The target is a DUF1722 domain-containing protein from Nitrosopumilaceae: MPNTKSFFHTEKHKISEKEIIEFVFQRFHEVKRINKIKNLISFHTANKYMLMAHDQNELKILGDIIASNKKIPFSEIIDEYENHLKLAMSKSPTTKTHTNVIMHIFGYFLKHLNRNEKQIFFDRLEQYRVGKTTLGKILFEINDVSYRFDNTYLASQTYFLLYSDIDSKPLFQPNNQRKYE

The starting design is a 73-residue minibinder: MNKTEEELAKMTLEELKAYYKEEDKKNKVLVPQFQAAFMALDKAKTKEVLPQINIVSDQLALIKKEIEKKEAQ

A model of the two together, with the target as the first chain:
């Protein structure tokens, strides 16, 4: 993982689409090796938002496959899951699919935000939708807020690892969001 | 209609926890409505729903504050 810390003059190095796909299947191959439904469920749960960004329809199918685990042999579950995981990952995310994911993530902490905080996040999401900020930047900001609310489900999502632009954050940023709390 | 801090202070811990759960159910209806409206670029609907979400989250914050007081003694 690249980890460059120069904020004002440093490069925009982020994880490529190819690297994302490789990471996901490396983790899935571990699930296959262990060959237990518990590990498949953990994989699915940790990757829910990543899958939603790539193909929300395949995400539903993948969930249905897991739900059928007591009706068919696990070897068929894992094979069917792999086939649909390949289909999901064959579609590239778009601004619209990422916007949809971020809106769902906000659903987890909206009740914990005051009115001003909610407005700031919706304004930023709109800025992302119209191309005035980047995905990596908004995901970094969201991840910072999620830690404030101790949300272990959100903290466990590989979506933040895969799409957050931790390398592009300005080294010197005297006025980040945390100072306005 | 939101209860005041004074009204919440008169409730028992068990009543407050039940009230929190009841109010939180409103979010399960409102948040999906807001999400759908936002994604559809329906600004009239987002303007309609967001204040309702704010009313619920204001109440949840007060309930949680009172629960924390009673659990601390």
């Amino acid at each position: 993982m690249p980890n460059t810390k120069s904020f004002f003059h440093t490069e925009k190095h982020k994880i490529s689409e190819k690297e994302i796909i490789e990471f996901v299947f490396q983790r899935f191959h571990e699930v296959k090796r262990i060959n237990k439904i518990k590990n498949l469920i953990s994989f699915h749960t940790a990757n829910k938002y990543m899958l939603m960004a790539h193909d929300q329809n395949e995400l539903k199918i993948l969930g249905d496959i897991i739900a059928s685990n007591k009706k068919i042999p696990f070897s068929e579950i894992i094979d069917e899951y792999e086939n649909h995981l390949k289909l999901a990952m064959s579609k590239s995310p778009t601004t619209k699919t990422h916007t949809n994911v971020i809106m769902h993530i906000f659903g987890y902490f909206l009740k914990h935000l005051n009115r001003n905080e909610k407005q700031i996040f919706f304004d930023r999401l709109e800025q992302y939708r119209v191309g005035k900020t980047t995905l990596g930047k908004i995901l970094f900001e969201i991840n910072d807020v999620s830690y404030r609310f101790d949300n272990t489900y959100l903290a466990s999502q590989t979506y933040f690892l895969l799409y957050s632009d931790i390398d592009s954050k300005p080294l010197f940023q005297p006025n980040n969001q945390r100072k306005y709390e | 209609m939101n209860k005041t801090e004074e009204e919440l202070a008169k409730m028992t811990l068990e009543e407050l926890k039940a009230y929190y759960k009841e109010e939180d159910k409103k979010n399960k209806v409102l948040v999906p409505q807001f999400q759908a409206a936002f994604m559809a670029l329906d600004k009239a609907k987002t303007k309609e729903v967001l204040p309702q979400i704010n009313i619920v989250s204001d109440q949840l914050a007060l309930i949680k504050k009172e629960i924390e007081k009673k659990e601390a003694q």

Every structure and binding outcome here comes from computation, not measurement.

What does valine in place of the binder's Phe34 do to binding? Predicted binding becomes weaker. On helix 2, Phe34 lies against the target's Met103 and Phe122, while the shorter valine reaches only Phe122. The binder's Phe38 picks up a contact with Phe122 too, but that apparently cannot make up for the missing ring.

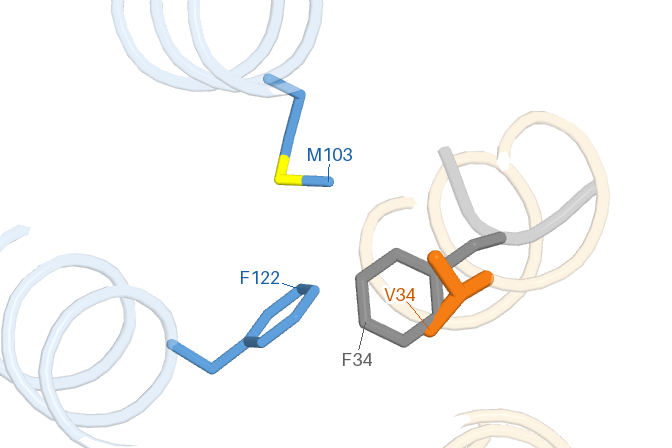
Valine (orange) in place of Phe34 (gray), with the target's Met103 and Phe122 in blue. In every panel, a dashed line is a polar contact in that particular model; the text follows the consensus of the predictions, so the two can differ.

Suppose glutamine stands in place of Ile53. Would this be a poorer binder? Yes, it is predicted to be far poorer. Ile53, on helix 3, rests against the target's Lys118, and with glutamine the binder has no reliable placement. A lysine's stalk is hydrocarbon, so it may prefer a nonpolar neighbor.

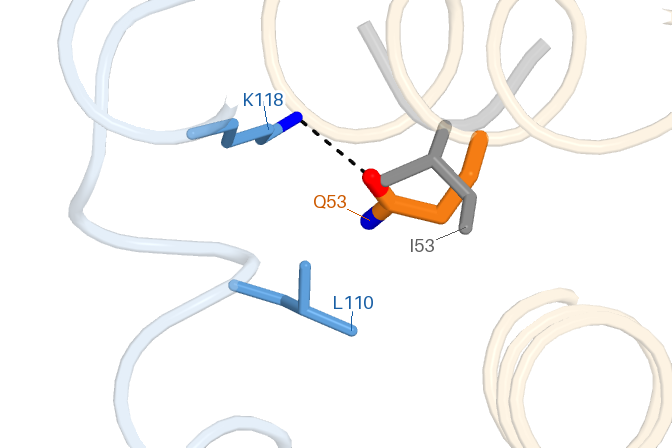
Glutamine in place of Ile53, with the target's Leu110 and Lys118.

What is the impact of aspartate in place of Ile53? Computed binding strength falls sharply. A negative charge might seem a natural partner for the target's Lys118, yet no convincing complex forms. Both polar replacements fail, which suggests that isoleucine's hydrophobic bulk matters, either for that contact or for the binder's own fold.

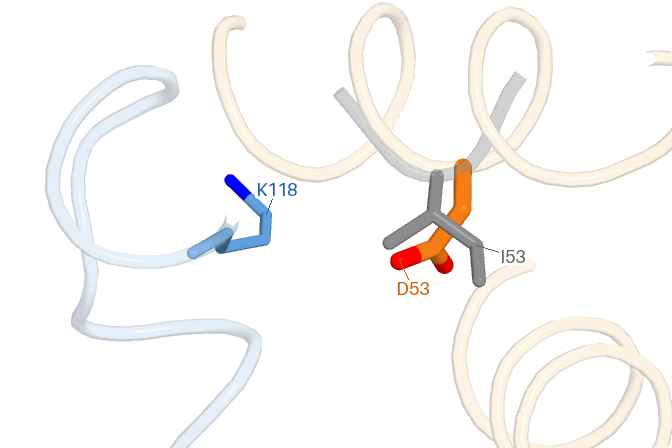
Aspartate in place of Ile53, overlaid on the baseline's pose, with the target's Lys118.

Should lysine in place of Leu50 be avoided? Yes, predicted binding drops steeply. Leu50 gives helix 3 a hydrophobic contact with the target's Phe122, and lysine leaves the binding mode uncertain. A positive charge is probably unwelcome beside that ring and the target's nearby Lys118.

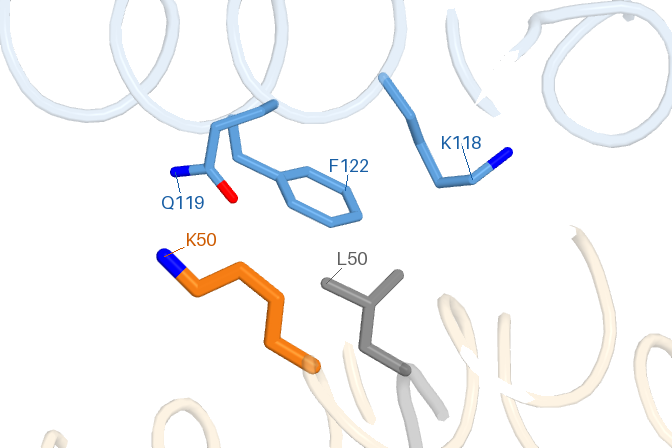
Lysine in place of Leu50, with the target's Lys118, Gln119 and Phe122.

Does histidine in place of Gln35 make a better or a worse binder? A better one, by prediction. On helix 2, glutamine touches the target's Met103 and hydrogen-bonds to its backbone. Histidine still touches Met103, but bonds to the target's Asn100 instead and also leans on its His104. A compact polar ring seems able to do both jobs at once, and this mutation joins the baseline.

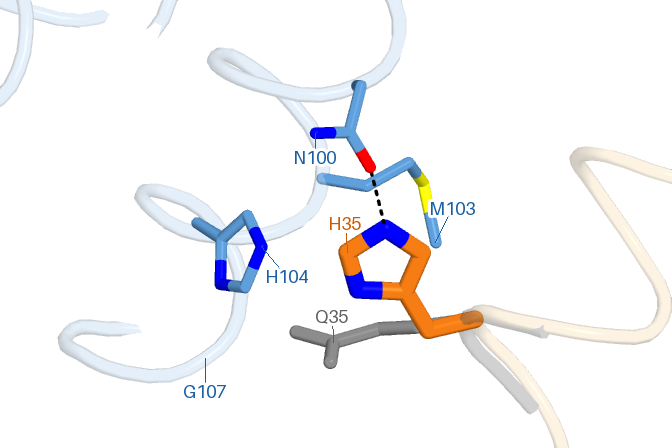
Histidine in place of Gln35, with the target's Asn100, Met103, His104 and Gly107.

What would you expect from tyrosine in place of Leu50? Probably nothing, as modelled binding stays about level. Tyrosine preserves leucine's contact with the target's Phe122 and adds hydrogen bonds to the side chain and backbone of its Gln119. Those bonds may only repay the cost of displacing water. The baseline keeps leucine.

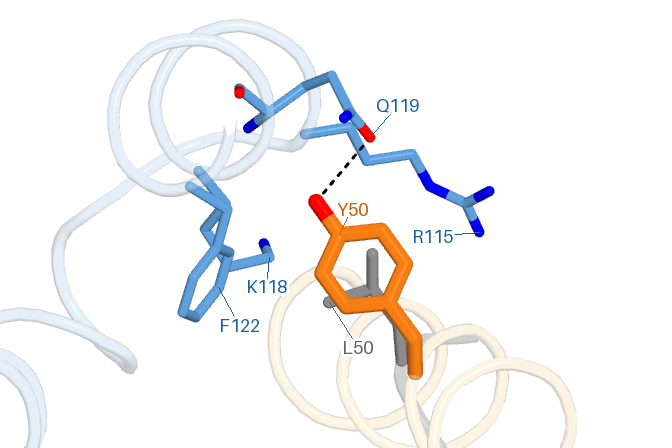
Tyrosine in place of Leu50, with the target's Arg115, Lys118, Gln119 and Phe122.

What consequence does tryptophan in place of Ser57 have? Predicted binding becomes much weaker. The small serine on helix 3 hydrogen-bonds to the target's Lys118, whereas the tryptophan variant finds no dependable way to dock. The likeliest reading is that there is too little room for so large a ring.

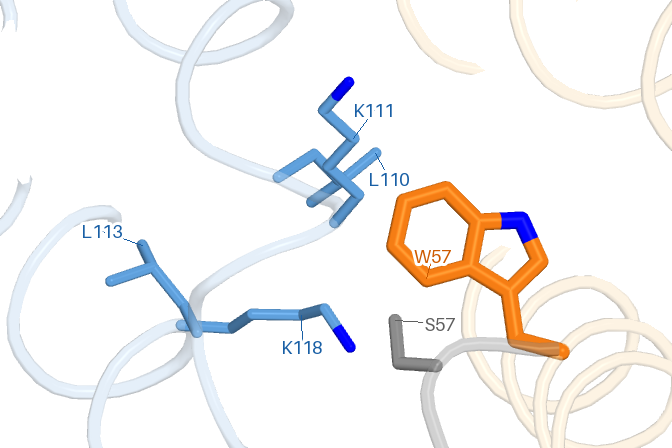
Tryptophan in place of Ser57, with the target's Leu110, Lys111, Leu113 and Lys118.

With alanine in place of Leu41, would the binder be poorer? No, it is predicted to be about as good as before. From its loop, Leu41 rests on the target's Arg129, which alanine only grazes. The binder's Met39 also loses touch with the target's Lys96. Neither contact appears to contribute much, and the baseline is unchanged.

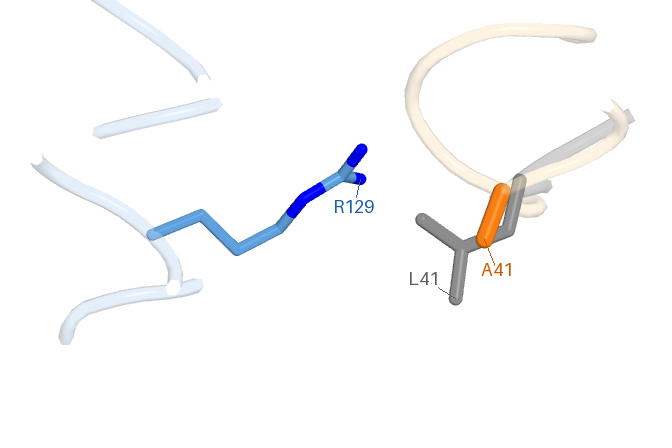
Alanine in place of Leu41, with the target's Arg129.

How does glutamate in place of Ser57 affect binding strength? Predicted strength decreases. Glutamate turns serine's hydrogen bond with the target's Lys118 into a salt bridge and reaches the target's Leu110, but the binder's Ile53 loses its contact with Lys118. The longer, charged side chain may disturb the local fit by more than the bridge is worth.

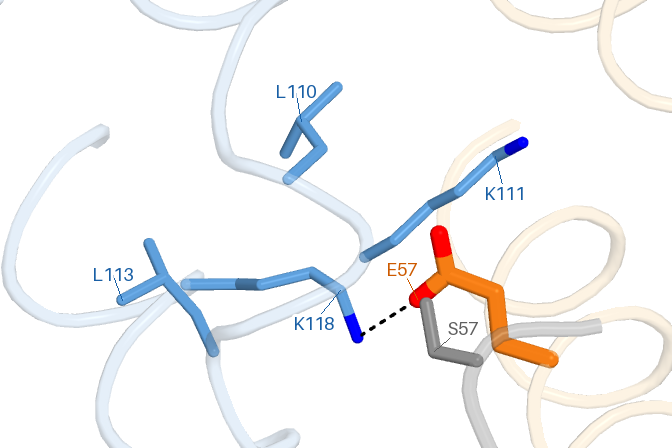
Glutamate in place of Ser57, with the target's Leu110, Lys111, Leu113 and Lys118.

Is arginine in place of Lys43 something to avoid? Not necessarily; this step is predicted to be neutral. Lys43, on helix 3, has no lasting contact with the target. Arginine forms a salt bridge with the target's Glu126 but also approaches its positive Arg129, so attraction and repulsion may cancel. The mutation is not carried forward.

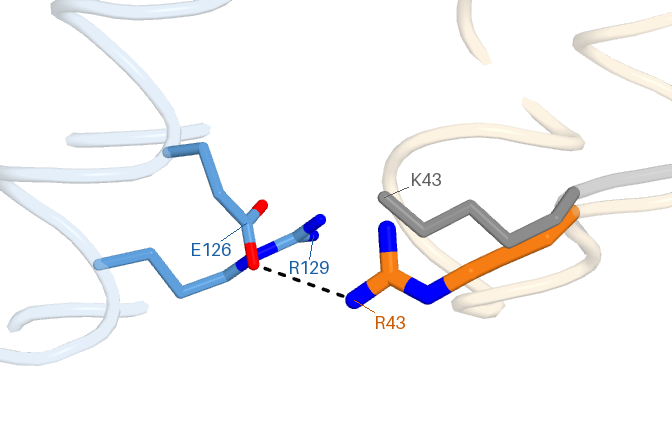
Arginine in place of Lys43, with the target's Glu126 and Arg129.

Is the binder better or worse with tyrosine in place of Lys43? Neither; computed binding stays comparable. Unlike lysine, tyrosine lies against the target's Glu126 and hydrogen-bonds to it. New contacts again bring no clear benefit, which suggests a peripheral position, and lysine stays.

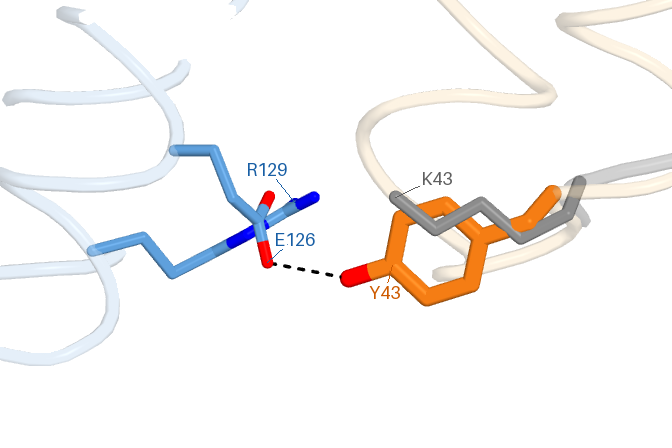
Tyrosine in place of Lys43, with the target's Glu126 and Arg129.

What, if anything, should threonine in place of Ser57 do to binding? Strengthen it, according to the prediction. Threonine retains the hydrogen bond to the target's Lys118 and adds a contact with its Lys111. One extra methyl group seems to fill a little space without the disruption of tryptophan or glutamate. Thr57 joins His35 in the baseline.

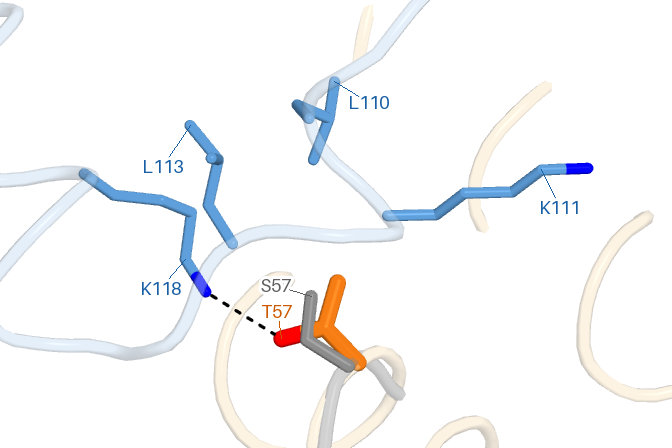
Threonine in place of Ser57, with the target's Leu110, Lys111, Leu113 and Lys118.

What happens to binding with glutamate in place of Asn54? It is predicted to become far weaker. Asn54, on helix 3, sits against the target's Arg115 and hydrogen-bonds to its Lys118. Glutamate looks complementary to both, yet the variant has no trustworthy bound arrangement. The contacts do not explain why.

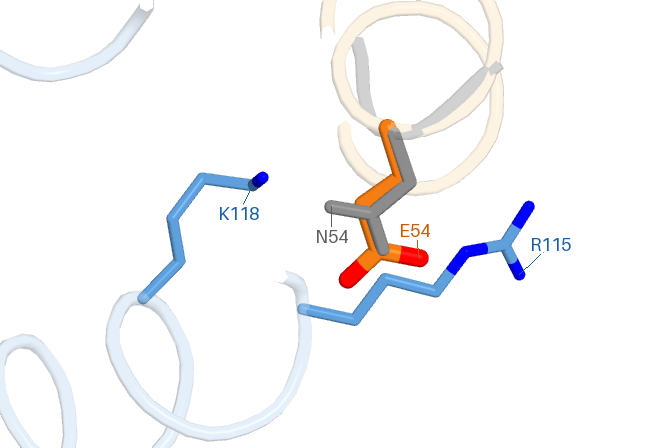
Glutamate in place of Asn54, overlaid on the baseline's pose, with the target's Arg115 and Lys118.

Suppose tyrosine stands in place of Asn54. Would binding suffer? Yes, badly, by prediction. Where asparagine engages the target's Arg115 and Lys118, tyrosine leaves the docking in doubt. Glutamate and tyrosine differ chemically but are both longer than asparagine, so this spot may call for a short polar side chain.

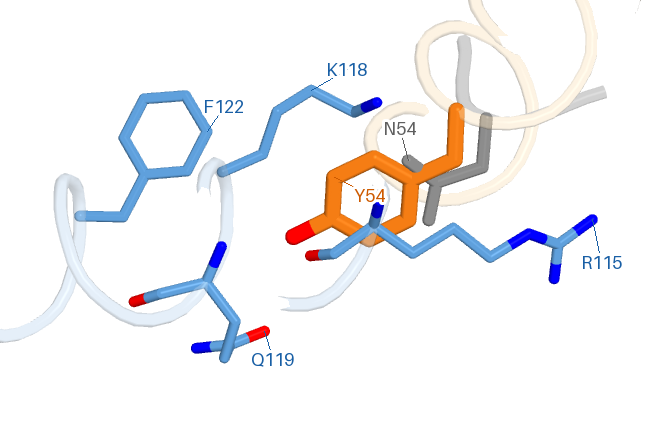
Tyrosine in place of Asn54, overlaid on the baseline's pose, with the target's Arg115, Lys118, Gln119 and Phe122.

What impact does tyrosine in place of His35 have? Modelled binding strength decreases greatly. Like histidine, tyrosine touches the target's Met103 and His104, but the hydrogen bond to its Asn100 is gone. Glutamine and histidine each make a hydrogen bond from this position, so packing alone appears insufficient, though the larger ring may also fit less well.

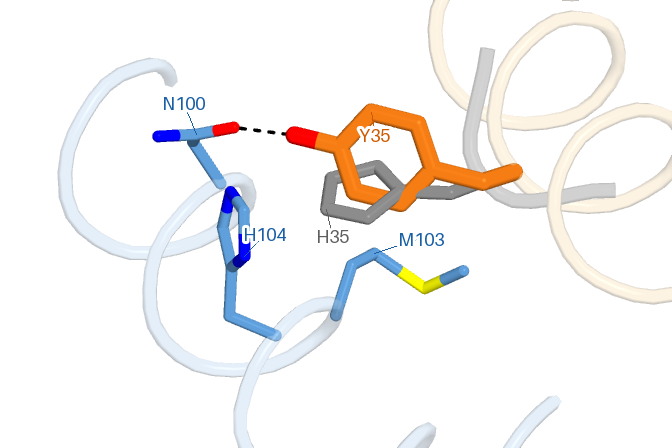
Tyrosine in place of His35, with the target's Asn100, Met103 and His104.

Should a designer avoid asparagine in place of Phe38? Yes, predicted binding falls a long way. From helix 2, Phe38 nestles among the target's Thr99, Met103, Leu125 and Arg129, and its backbone hydrogen-bonds to that arginine. With asparagine, no credible complex emerges, presumably because a small polar amide cannot fill this largely nonpolar hollow.

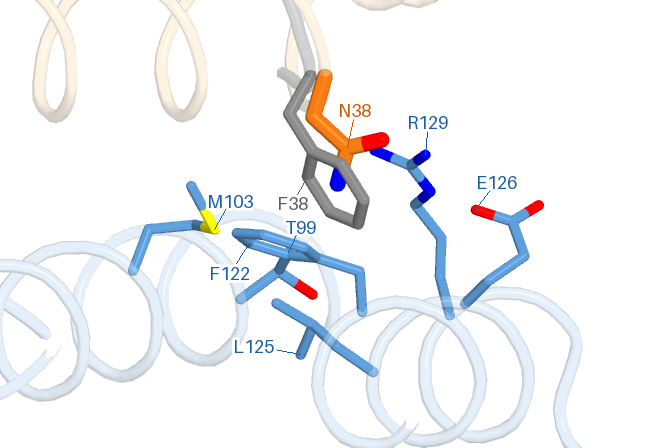
Asparagine in place of Phe38, overlaid on the baseline's pose, with the target's Thr99, Met103, Phe122, Leu125, Glu126 and Arg129.

The best design carries histidine in place of Gln35 and threonine in place of Ser57. Its interface is modelled with confidence, and it is predicted to bind far better than the starting design.

Its sequence is: MNKTEEELAKMTLEELKAYYKEEDKKNKVLVPQFHAAFMALDKAKTKEVLPQINIVTDQLALIKKEIEKKEAQ

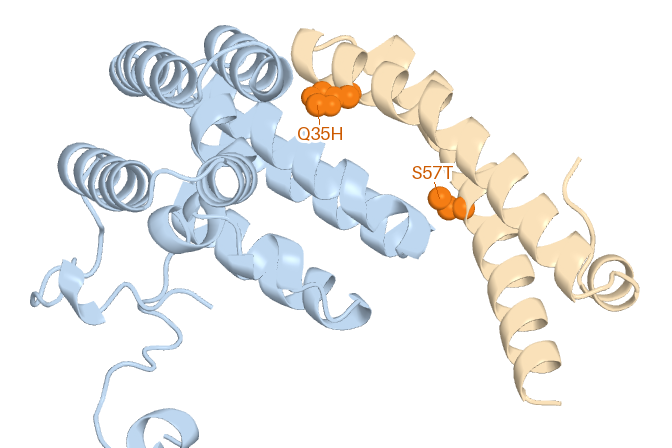
The final complex, with the target in pale blue, the binder in pale orange, and the binder's His35 and Thr57 as orange spheres.

On the binder's helix 2, the predictions favor large hydrophobic rings at positions 34 and 38, covering the target's patch around Met103, Phe122 and Leu125. Position 35 does best with a side chain that both packs and hydrogen-bonds, and histidine leads those tried.

On helix 3, they favor compact polar residues, Asn54 and Thr57, bonding to the target's Lys118, along with leucine or tyrosine at position 50 against the target's Phe122. Position 53 seems best left hydrophobic, although Ile53 is no longer a steady contact in the final complex. The binder's Asp24 and Asp58 form salt bridges with the target's Lys111 and Arg115, respectively, and the binder's Val31 and Met39 add packing, but no step tests them. Positions 41 and 43 tolerate the mutations tried without gaining from them.

The predictions argue against shrinking either phenylalanine, putting lysine at 50 or tyrosine at 35, and crowding 54 or 57 with large rings. They also disfavor new acids at 53, 54 or 57, however inviting the target's positive charges look: on this face, fit appears to matter more than opposite charge.